User: The target is a YdbC family protein from Phascolarctobacterium.

Target sequence: MRIEFQLERRIGALSENPSGYTKELNVVVWDGKYTKYDLRTWNPNGKPGKGITLTKEELKKLHKLIGEEICQMGGRNNE

Starting nanobody sequence: EVQLQASGGGLVQAGGSLRLSCAASGRISIIYAMAWFRQAPGKEREFVTAILWRTGKTSYTDSVKGRFTISRDNAKNTVYLEMNSLKPEDTAVYYCATTNKFVDLSSIKASEFTYWGQGTQVTVSS

Expert: All structures and binding changes discussed here are computed predictions, not laboratory measurements.

User: With the starting binder as the reference, should Arg27Leu/Leu52Ile be considered a downgrade?

Expert: Yes, a predicted downgrade. In the reference, the binder's Arg27 in CDR1 forms a salt bridge with target Glu8, and its Leu52 in CDR2 rests against target Asn45. The edited binder cannot be placed reliably, so its contacts are unknown. Leucine cannot pair with a negative charge, which may contribute.

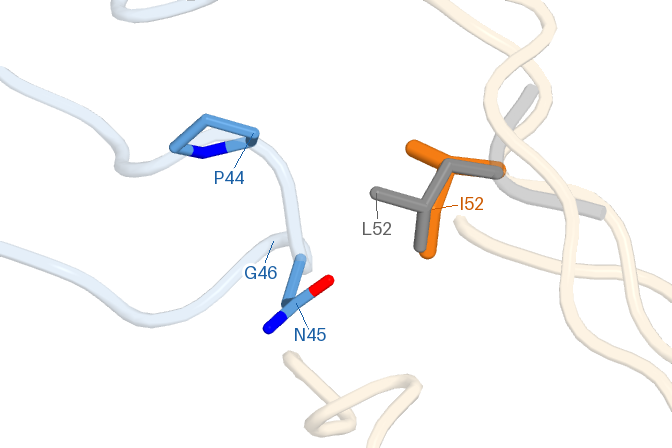
Leu52Ile beside target Pro44, Asn45 and Gly46, with the old side chain gray, the new one orange and target residues blue. The close-ups each come from a single predicted structure, whose polar contacts are dashed; some don't hold up in repeat predictions, and the text doesn't count them.

User: Suppose someone swaps in Asn100Asp/Phe102Tyr. Is that an upgrade?

Expert: No, a computed downgrade. In CDR3, Asn100 hydrogen-bonds to target Gln6 and pairs backbone to backbone with Leu7, while binder Phe102 nestles among target Phe5, Gln6, Leu7, Val28 and Trp42. No dependable pose emerges, but a new charge and hydroxyl may be costly to bury near this largely nonpolar patch.

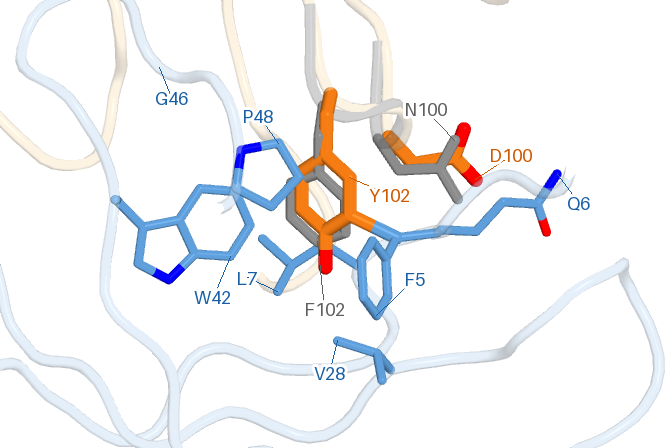
Asn100Asp/Phe102Tyr with target Phe5, Gln6, Leu7, Val28 and Trp42.

User: Is the binder improved by Phe102Leu/Leu105Asn?

Expert: It appears not; predicted binding worsens, and the pose is uncertain. Binder Leu105 in CDR3 lies against target Asn45 and shares a backbone hydrogen bond with it. Asparagine could keep that bond but offers less nonpolar surface, while leucine at 102 gives up an aromatic ring. Either loss could matter.

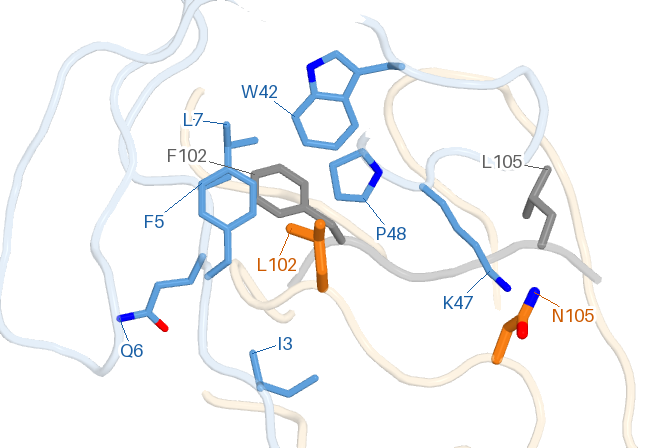
Phe102Leu/Leu105Asn with target Phe5, Trp42, Lys47 and Pro48.

User: How would you characterise the impact of Tyr32Phe/Phe102Tyr on the bound state?

Expert: The modelled bound state is destabilised. Tyr32 in CDR1 touches target Leu7 and Gly46 and hydrogen-bonds to the Gly46 backbone. The edits remove a hydroxyl from one binder ring and add one to another. Without a trustworthy new pose, the contacts cannot say which change is responsible.

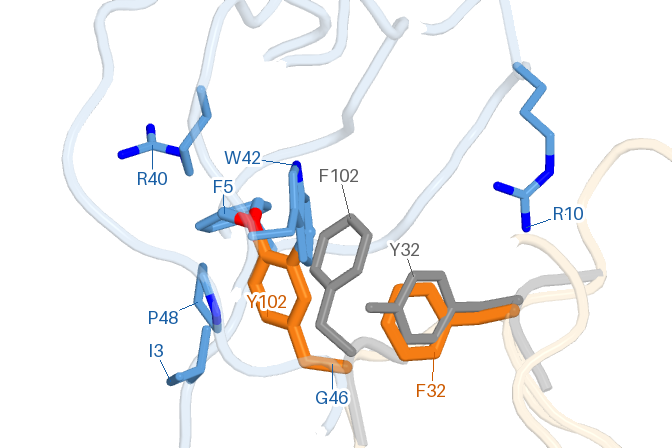
Tyr32Phe/Phe102Tyr with target Phe5, Arg10, Trp42 and Gly46.

User: Is binding preserved in the Ile30Leu/Trp53Glu design?

Expert: Yes, it is predicted to be essentially preserved, and the reference stays. Leu30 in CDR1 meets target Glu8 as isoleucine does, and Glu53 in CDR2 takes over tryptophan's contact with target Arg10, though no salt bridge appears. Binder Leu52 and Asn100 lose their packing against target Asn45 and Gln6, respectively. The large ring at 53 seems dispensable in this pairing.

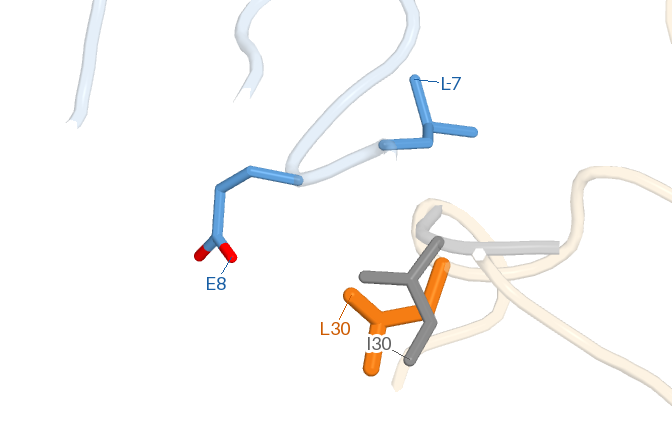
Ile30Leu beside target Leu7 and Glu8.

User: Does Asn100His/Phe102His/Leu105Ala count as a downgrade from the reference?

Expert: Yes, the prediction is a downgrade, with no clear placement on the target. All three CDR3 positions make contacts in the reference. Histidine is more polar than the phenylalanine facing target Phe5 and Trp42, and bulkier than the asparagine at target Gln6, while alanine offers target Asn45 little surface. Their effects cannot be separated.

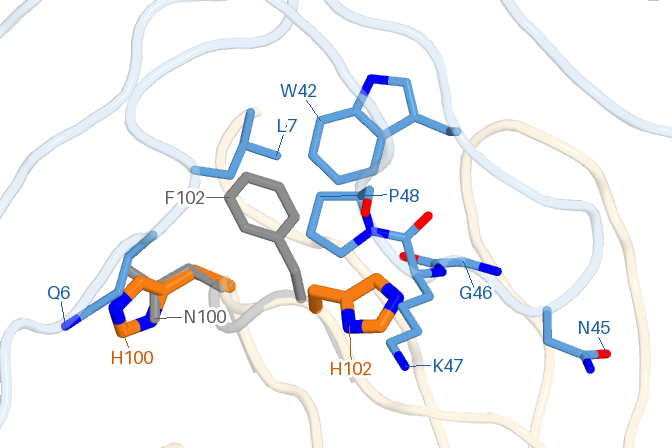
Asn100His/Phe102His laid onto the reference pose, with target Gln6, Leu7 and Trp42.

User: Would swapping in Arg27Leu/Val103Gly/Asp104Thr be an upgrade?

Expert: No, an expected downgrade. The binder again gives up the arginine that pairs with target Glu8. Its Val103 and Asp104 only graze the target loop around Asn45 and Lys47, although glycine could make CDR3 floppier. Both explanations are inferences, since the new complex is poorly defined.

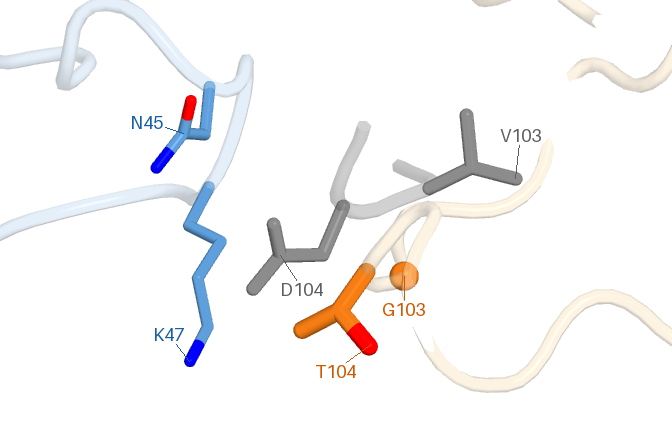
Val103Gly/Asp104Thr beside target Asn45 and Lys47.

User: Does Lys101Tyr/Phe102Tyr improve the binder?

Expert: It appears not; computed binding weakens. Binder Lys101 leans on target Gln6 in the reference, next to the binder's Phe102. Tyrosine replaces that flexible, charged chain with a rigid ring, and two neighbouring tyrosines may fit this strand poorly. There is no reliable pose to check that against.

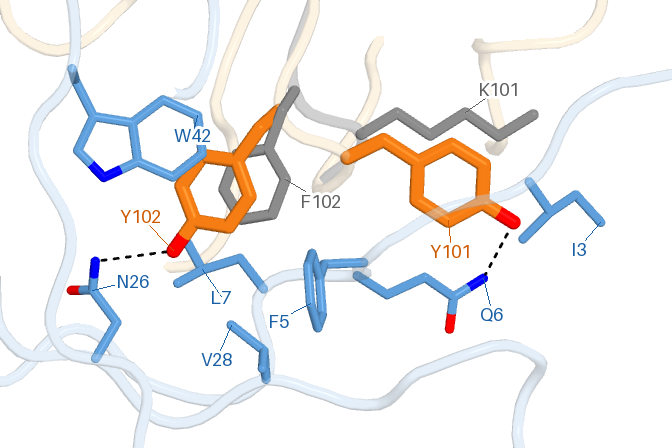
Lys101Tyr/Phe102Tyr with target Phe5, Gln6, Leu7 and Trp42.

User: What does Asn100Asp/Asp104Ser do to the bound state?

Expert: It is predicted to be destabilised, and its geometry is unresolved. The edits effectively move a negative charge from binder position 104, at the fringe near target Lys47, to position 100, against target Gln6. Aspartate also lacks asparagine's side-chain hydrogen-bond donor, so a neutral amide may suit that spot better.

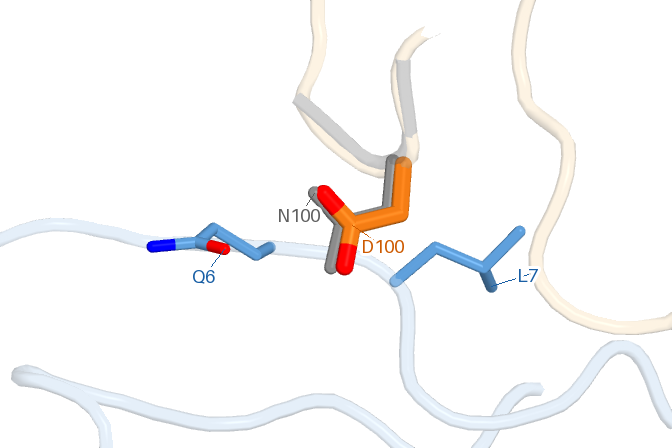
Asn100Asp laid onto the reference pose, with target Gln6 and Leu7.

User: Does the Arg54Tyr/Val103Thr design preserve binding?

Expert: No, predicted binding is reduced. Arg54 in CDR2 hydrogen-bonds to target Thr22 and forms a salt bridge with Glu24, whereas binder Val103 hardly reaches the target. Tyrosine cannot supply the positive charge, which makes it the likelier cause, though the edits come together and the new pose is doubtful.

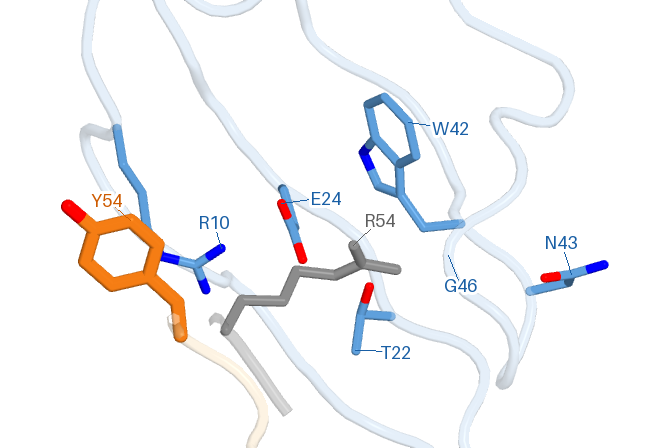
Arg54Tyr with target Arg10, Thr22, Glu24 and Trp42.

User: Should Ser29Tyr/Phe102Tyr be considered a downgrade?

Expert: Yes, a modelled downgrade, without a settled pose. Ser29 in CDR1 only skims the target from Leu7 to Arg10, and tyrosine adds considerable bulk there. Phe102Tyr has now fared worse with several different partners, which suggests that its hydroxyl suits the nonpolar patch poorly, although it never appears alone.

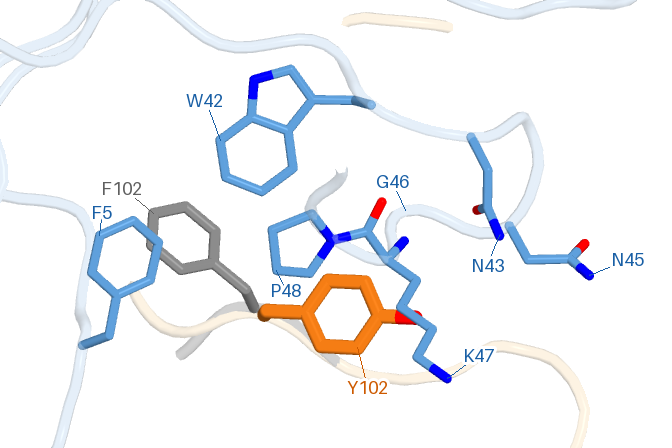
Phe102Tyr laid onto the reference pose, with target Phe5, Trp42 and Pro48.

User: Suppose the binder carries Tyr32Leu/Phe102Val. Is that an upgrade?

Expert: No, a predicted downgrade. Both binder rings that touch target Leu7 become smaller aliphatic groups. The new contacts cannot be read with confidence, but valine at 102 is plausibly too short to span target Phe5 and Trp42 as phenylalanine does.

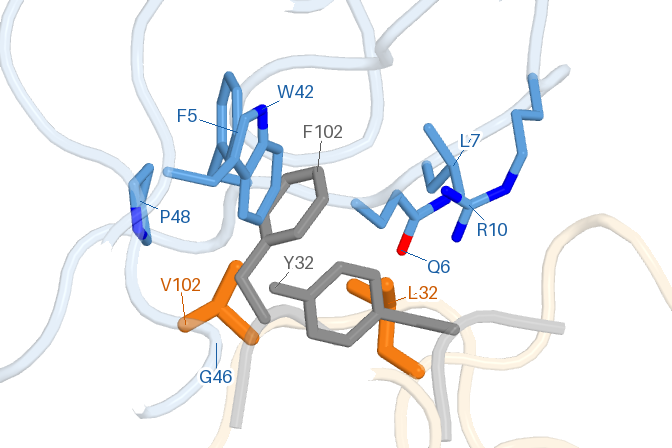
Tyr32Leu/Phe102Val with target Phe5, Leu7, Trp42 and Gly46.

User: Is the binder improved by Asn100Thr/Ser106Tyr?

Expert: Apparently not; modelled binding worsens and the placement becomes unreliable. Threonine puts a branch beside the binder backbone that pairs with target Leu7, and removes the amide next to target Gln6. Ser106 in CDR3 only brushes target Asn45, where tyrosine might be too bulky. Neither explanation is isolated.

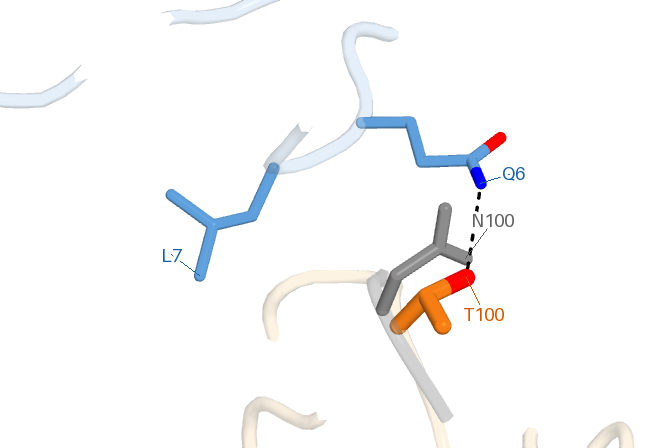
Asn100Thr beside target Gln6 and Leu7.

User: How does Ile30Val/Arg54Phe/Phe102Ser affect the bound state?

Expert: The computed bound state is destabilised, with no convincing arrangement. The binder loses the charge that pairs with target Glu24 and the ring that covers target Phe5 and Trp42. Those changes probably outweigh trimming its Ile30 beside target Glu8.

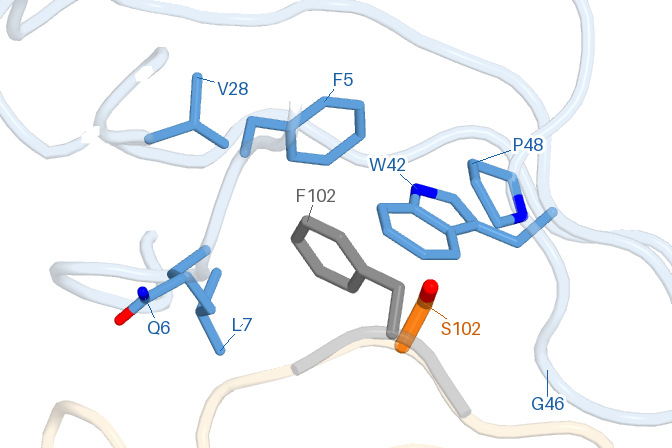
Phe102Ser with target Phe5, Leu7, Val28 and Trp42.

User: Is binding preserved with Ile30Pro/Asp104Trp?

Expert: No, it is expected to fall. Proline restricts the CDR1 backbone where Ile30 meets target Glu8, and tryptophan replaces a small acidic residue on the edge of target Asn45 and Lys47. Either could disturb a binder loop, but the pose is too uncertain to tell.

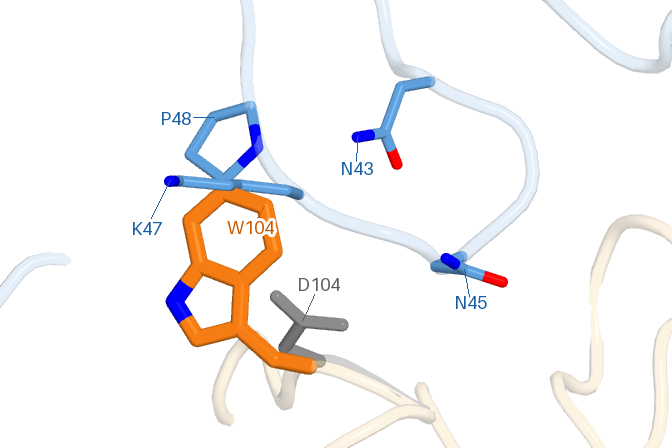
Asp104Trp laid onto the reference pose, with target Asn43, Asn45, Lys47 and Pro48.

User: Is Ser29Thr/Leu105Gln a downgrade from the reference?

Expert: Yes, a computed downgrade, again lacking a dependable pose. Threonine is a modest change at a peripheral binder position, while glutamine makes the side chain against target Asn45 polar. Together with the asparagine and alanine designs, this hints that binder position 105 prefers a sizeable nonpolar group.

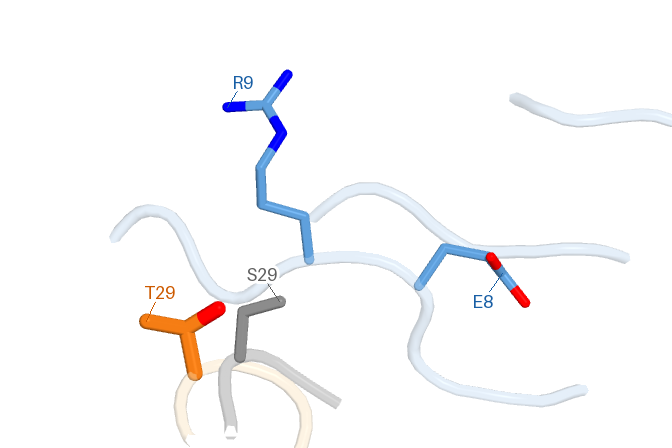
Ser29Thr beside target Glu8 and Arg9.

User: Suppose someone swaps in Ser29Gln/Leu105Ile. Is that an upgrade?

Expert: Yes, a predicted upgrade, and both edits enter the reference. Binder Gln29 still only skims target Leu7 to Arg10, and binder Ile105 keeps both the backbone hydrogen bond and the packing with target Asn45.

The gains appear elsewhere: binder Arg54 now presses against target Thr22, binder Lys57 against target Asn45, and binder Asp104 against target Lys47. Isoleucine retains leucine's nonpolar bulk but branches closer to the backbone, which may seat the loops more snugly. Glutamine could also contribute, so neither edit earns the credit alone.

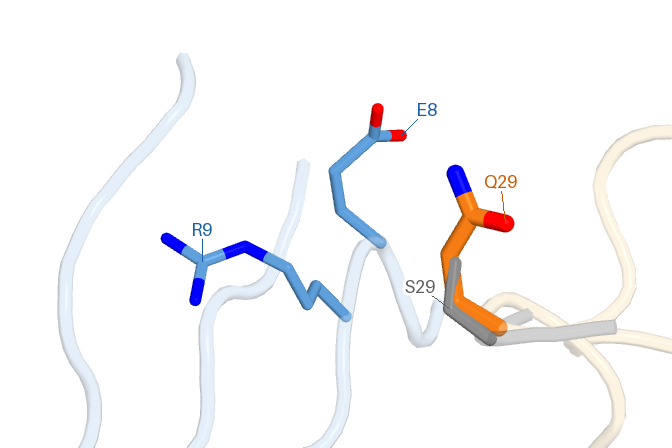
Ser29Gln beside target Glu8 and Arg9.

User: Is this new reference improved by Tyr32Val/Phe102Trp?

Expert: It appears so; predicted binding strengthens, and both edits are carried forward. Binder Val32 keeps the contact with target Leu7 but gives up tyrosine's packing and hydrogen bond at Gly46. Binder Trp102 stays on target Phe5 and Trp42, trading Gln6, Leu7 and Val28 for Arg2, Lys47 and Pro48. Its backbone hydrogen-bonds to target Arg2, and its side chain to the backbone of target Ile3.

Elsewhere, binder Lys57 exchanges its packing against target Pro44 and Asn45 for a hydrogen bond to Asn45, and binder Arg54 loses its packing against target Thr22. Tryptophan's broad ring and NH donor plausibly let it bridge the target's N-terminal segment and the Lys47 loop. The smaller valine may help accommodate that shift, but the two edits are not separated.

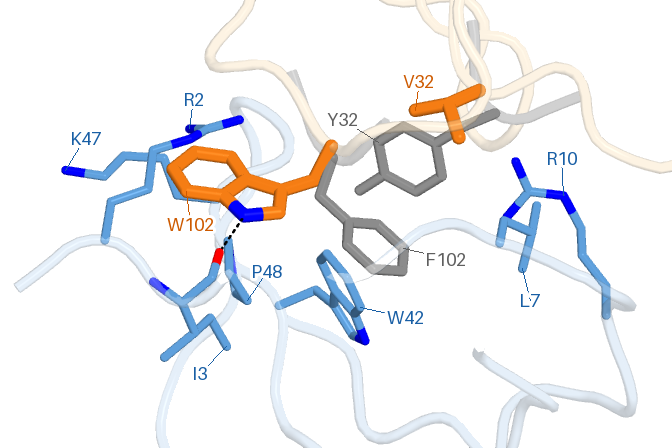
Tyr32Val/Phe102Trp with target Arg2, Ile3, Leu7, Trp42, Lys47 and Pro48.

User: How would you characterise the impact of Ser106Thr/Ile108Val/Thr114Asn on the bound state?

Expert: The modelled bound state is stabilised, and all three CDR3 edits join the reference. Binder Thr106 sits against target Asn45, which serine only brushes, and binder Arg54 regains its packing with target Thr22. Threonine's extra methyl group may fill a small gap. Binder positions 108 and 114 have no lasting target contact before or after, so the contacts do not explain any part they play.

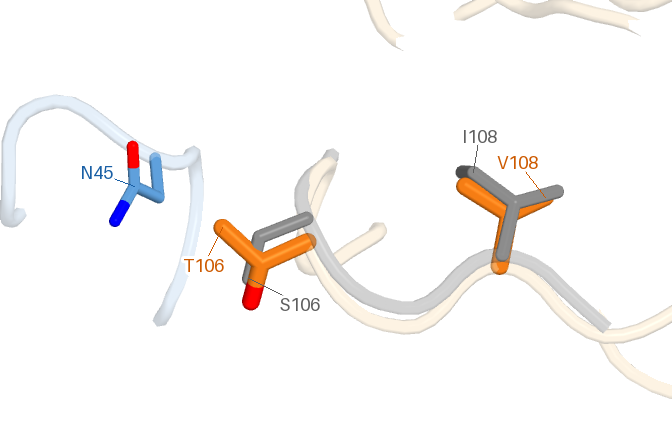
Ser106Thr/Ile108Val with target Asn45.

User: Which design is best overall?

Expert: The one carrying Ser29Gln/Tyr32Val/Phe102Trp/Leu105Ile/Ser106Thr/Ile108Val/Thr114Asn. It is predicted to be far better than the starting binder, with moderate confidence in its modelled interface.

Final sequence: EVQLQASGGGLVQAGGSLRLSCAASGRIQIIVAMAWFRQAPGKEREFVTAILWRTGKTSYTDSVKGRFTISRDNAKNTVYLEMNSLKPEDTAVYYCATTNKWVDITSVKASEFNYWGQGTQVTVSS

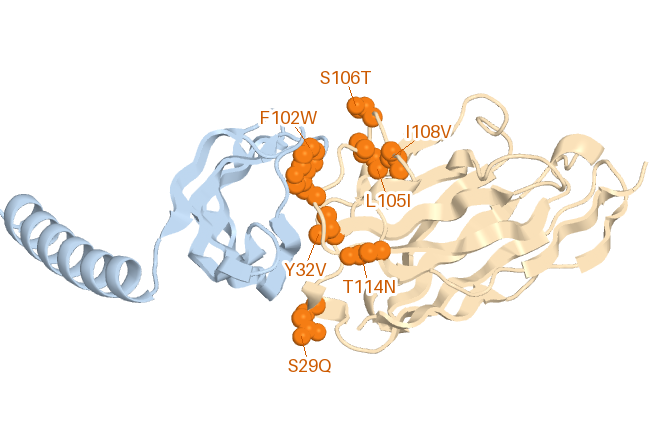
The whole final complex, with the target pale blue, the binder pale orange and side chains that differ from the start as orange spheres.

User: What does this target want from a binder?

Expert: The predictions favor a large aromatic residue at binder position 102, covering target Phe5 and Trp42. The best version is tryptophan, which also reaches target Arg2 and Ile3, accompanied by a small nonpolar binder Val32 on target Leu7. They also favor surrounding target Asn45 with the binder's nonpolar Leu52 and Ile105, compact Thr106 and hydrogen-bonding Lys57. Backbone pairing from binder Asn100 to target Leu7, and from binder Ile105 to target Asn45, holds CDR3 on either side of the tryptophan.

Complementary charges complete the modelled interface: binder Arg27 with target Glu8, binder Arg54 with target Glu24, and binder Glu112 with target Arg2. In CDR1, Ile30 rests on target Glu8 and the backbone of binder Ile31 bonds to target Arg10. Binder positions 30 and 53 appear to tolerate some change.

The predictions disfavor designs that remove Arg27 or Arg54, replace Asn100, put tyrosine or a smaller side chain at 102, or make 105 polar or tiny. Each of those binder edits comes with others, so these are cautions drawn from combinations.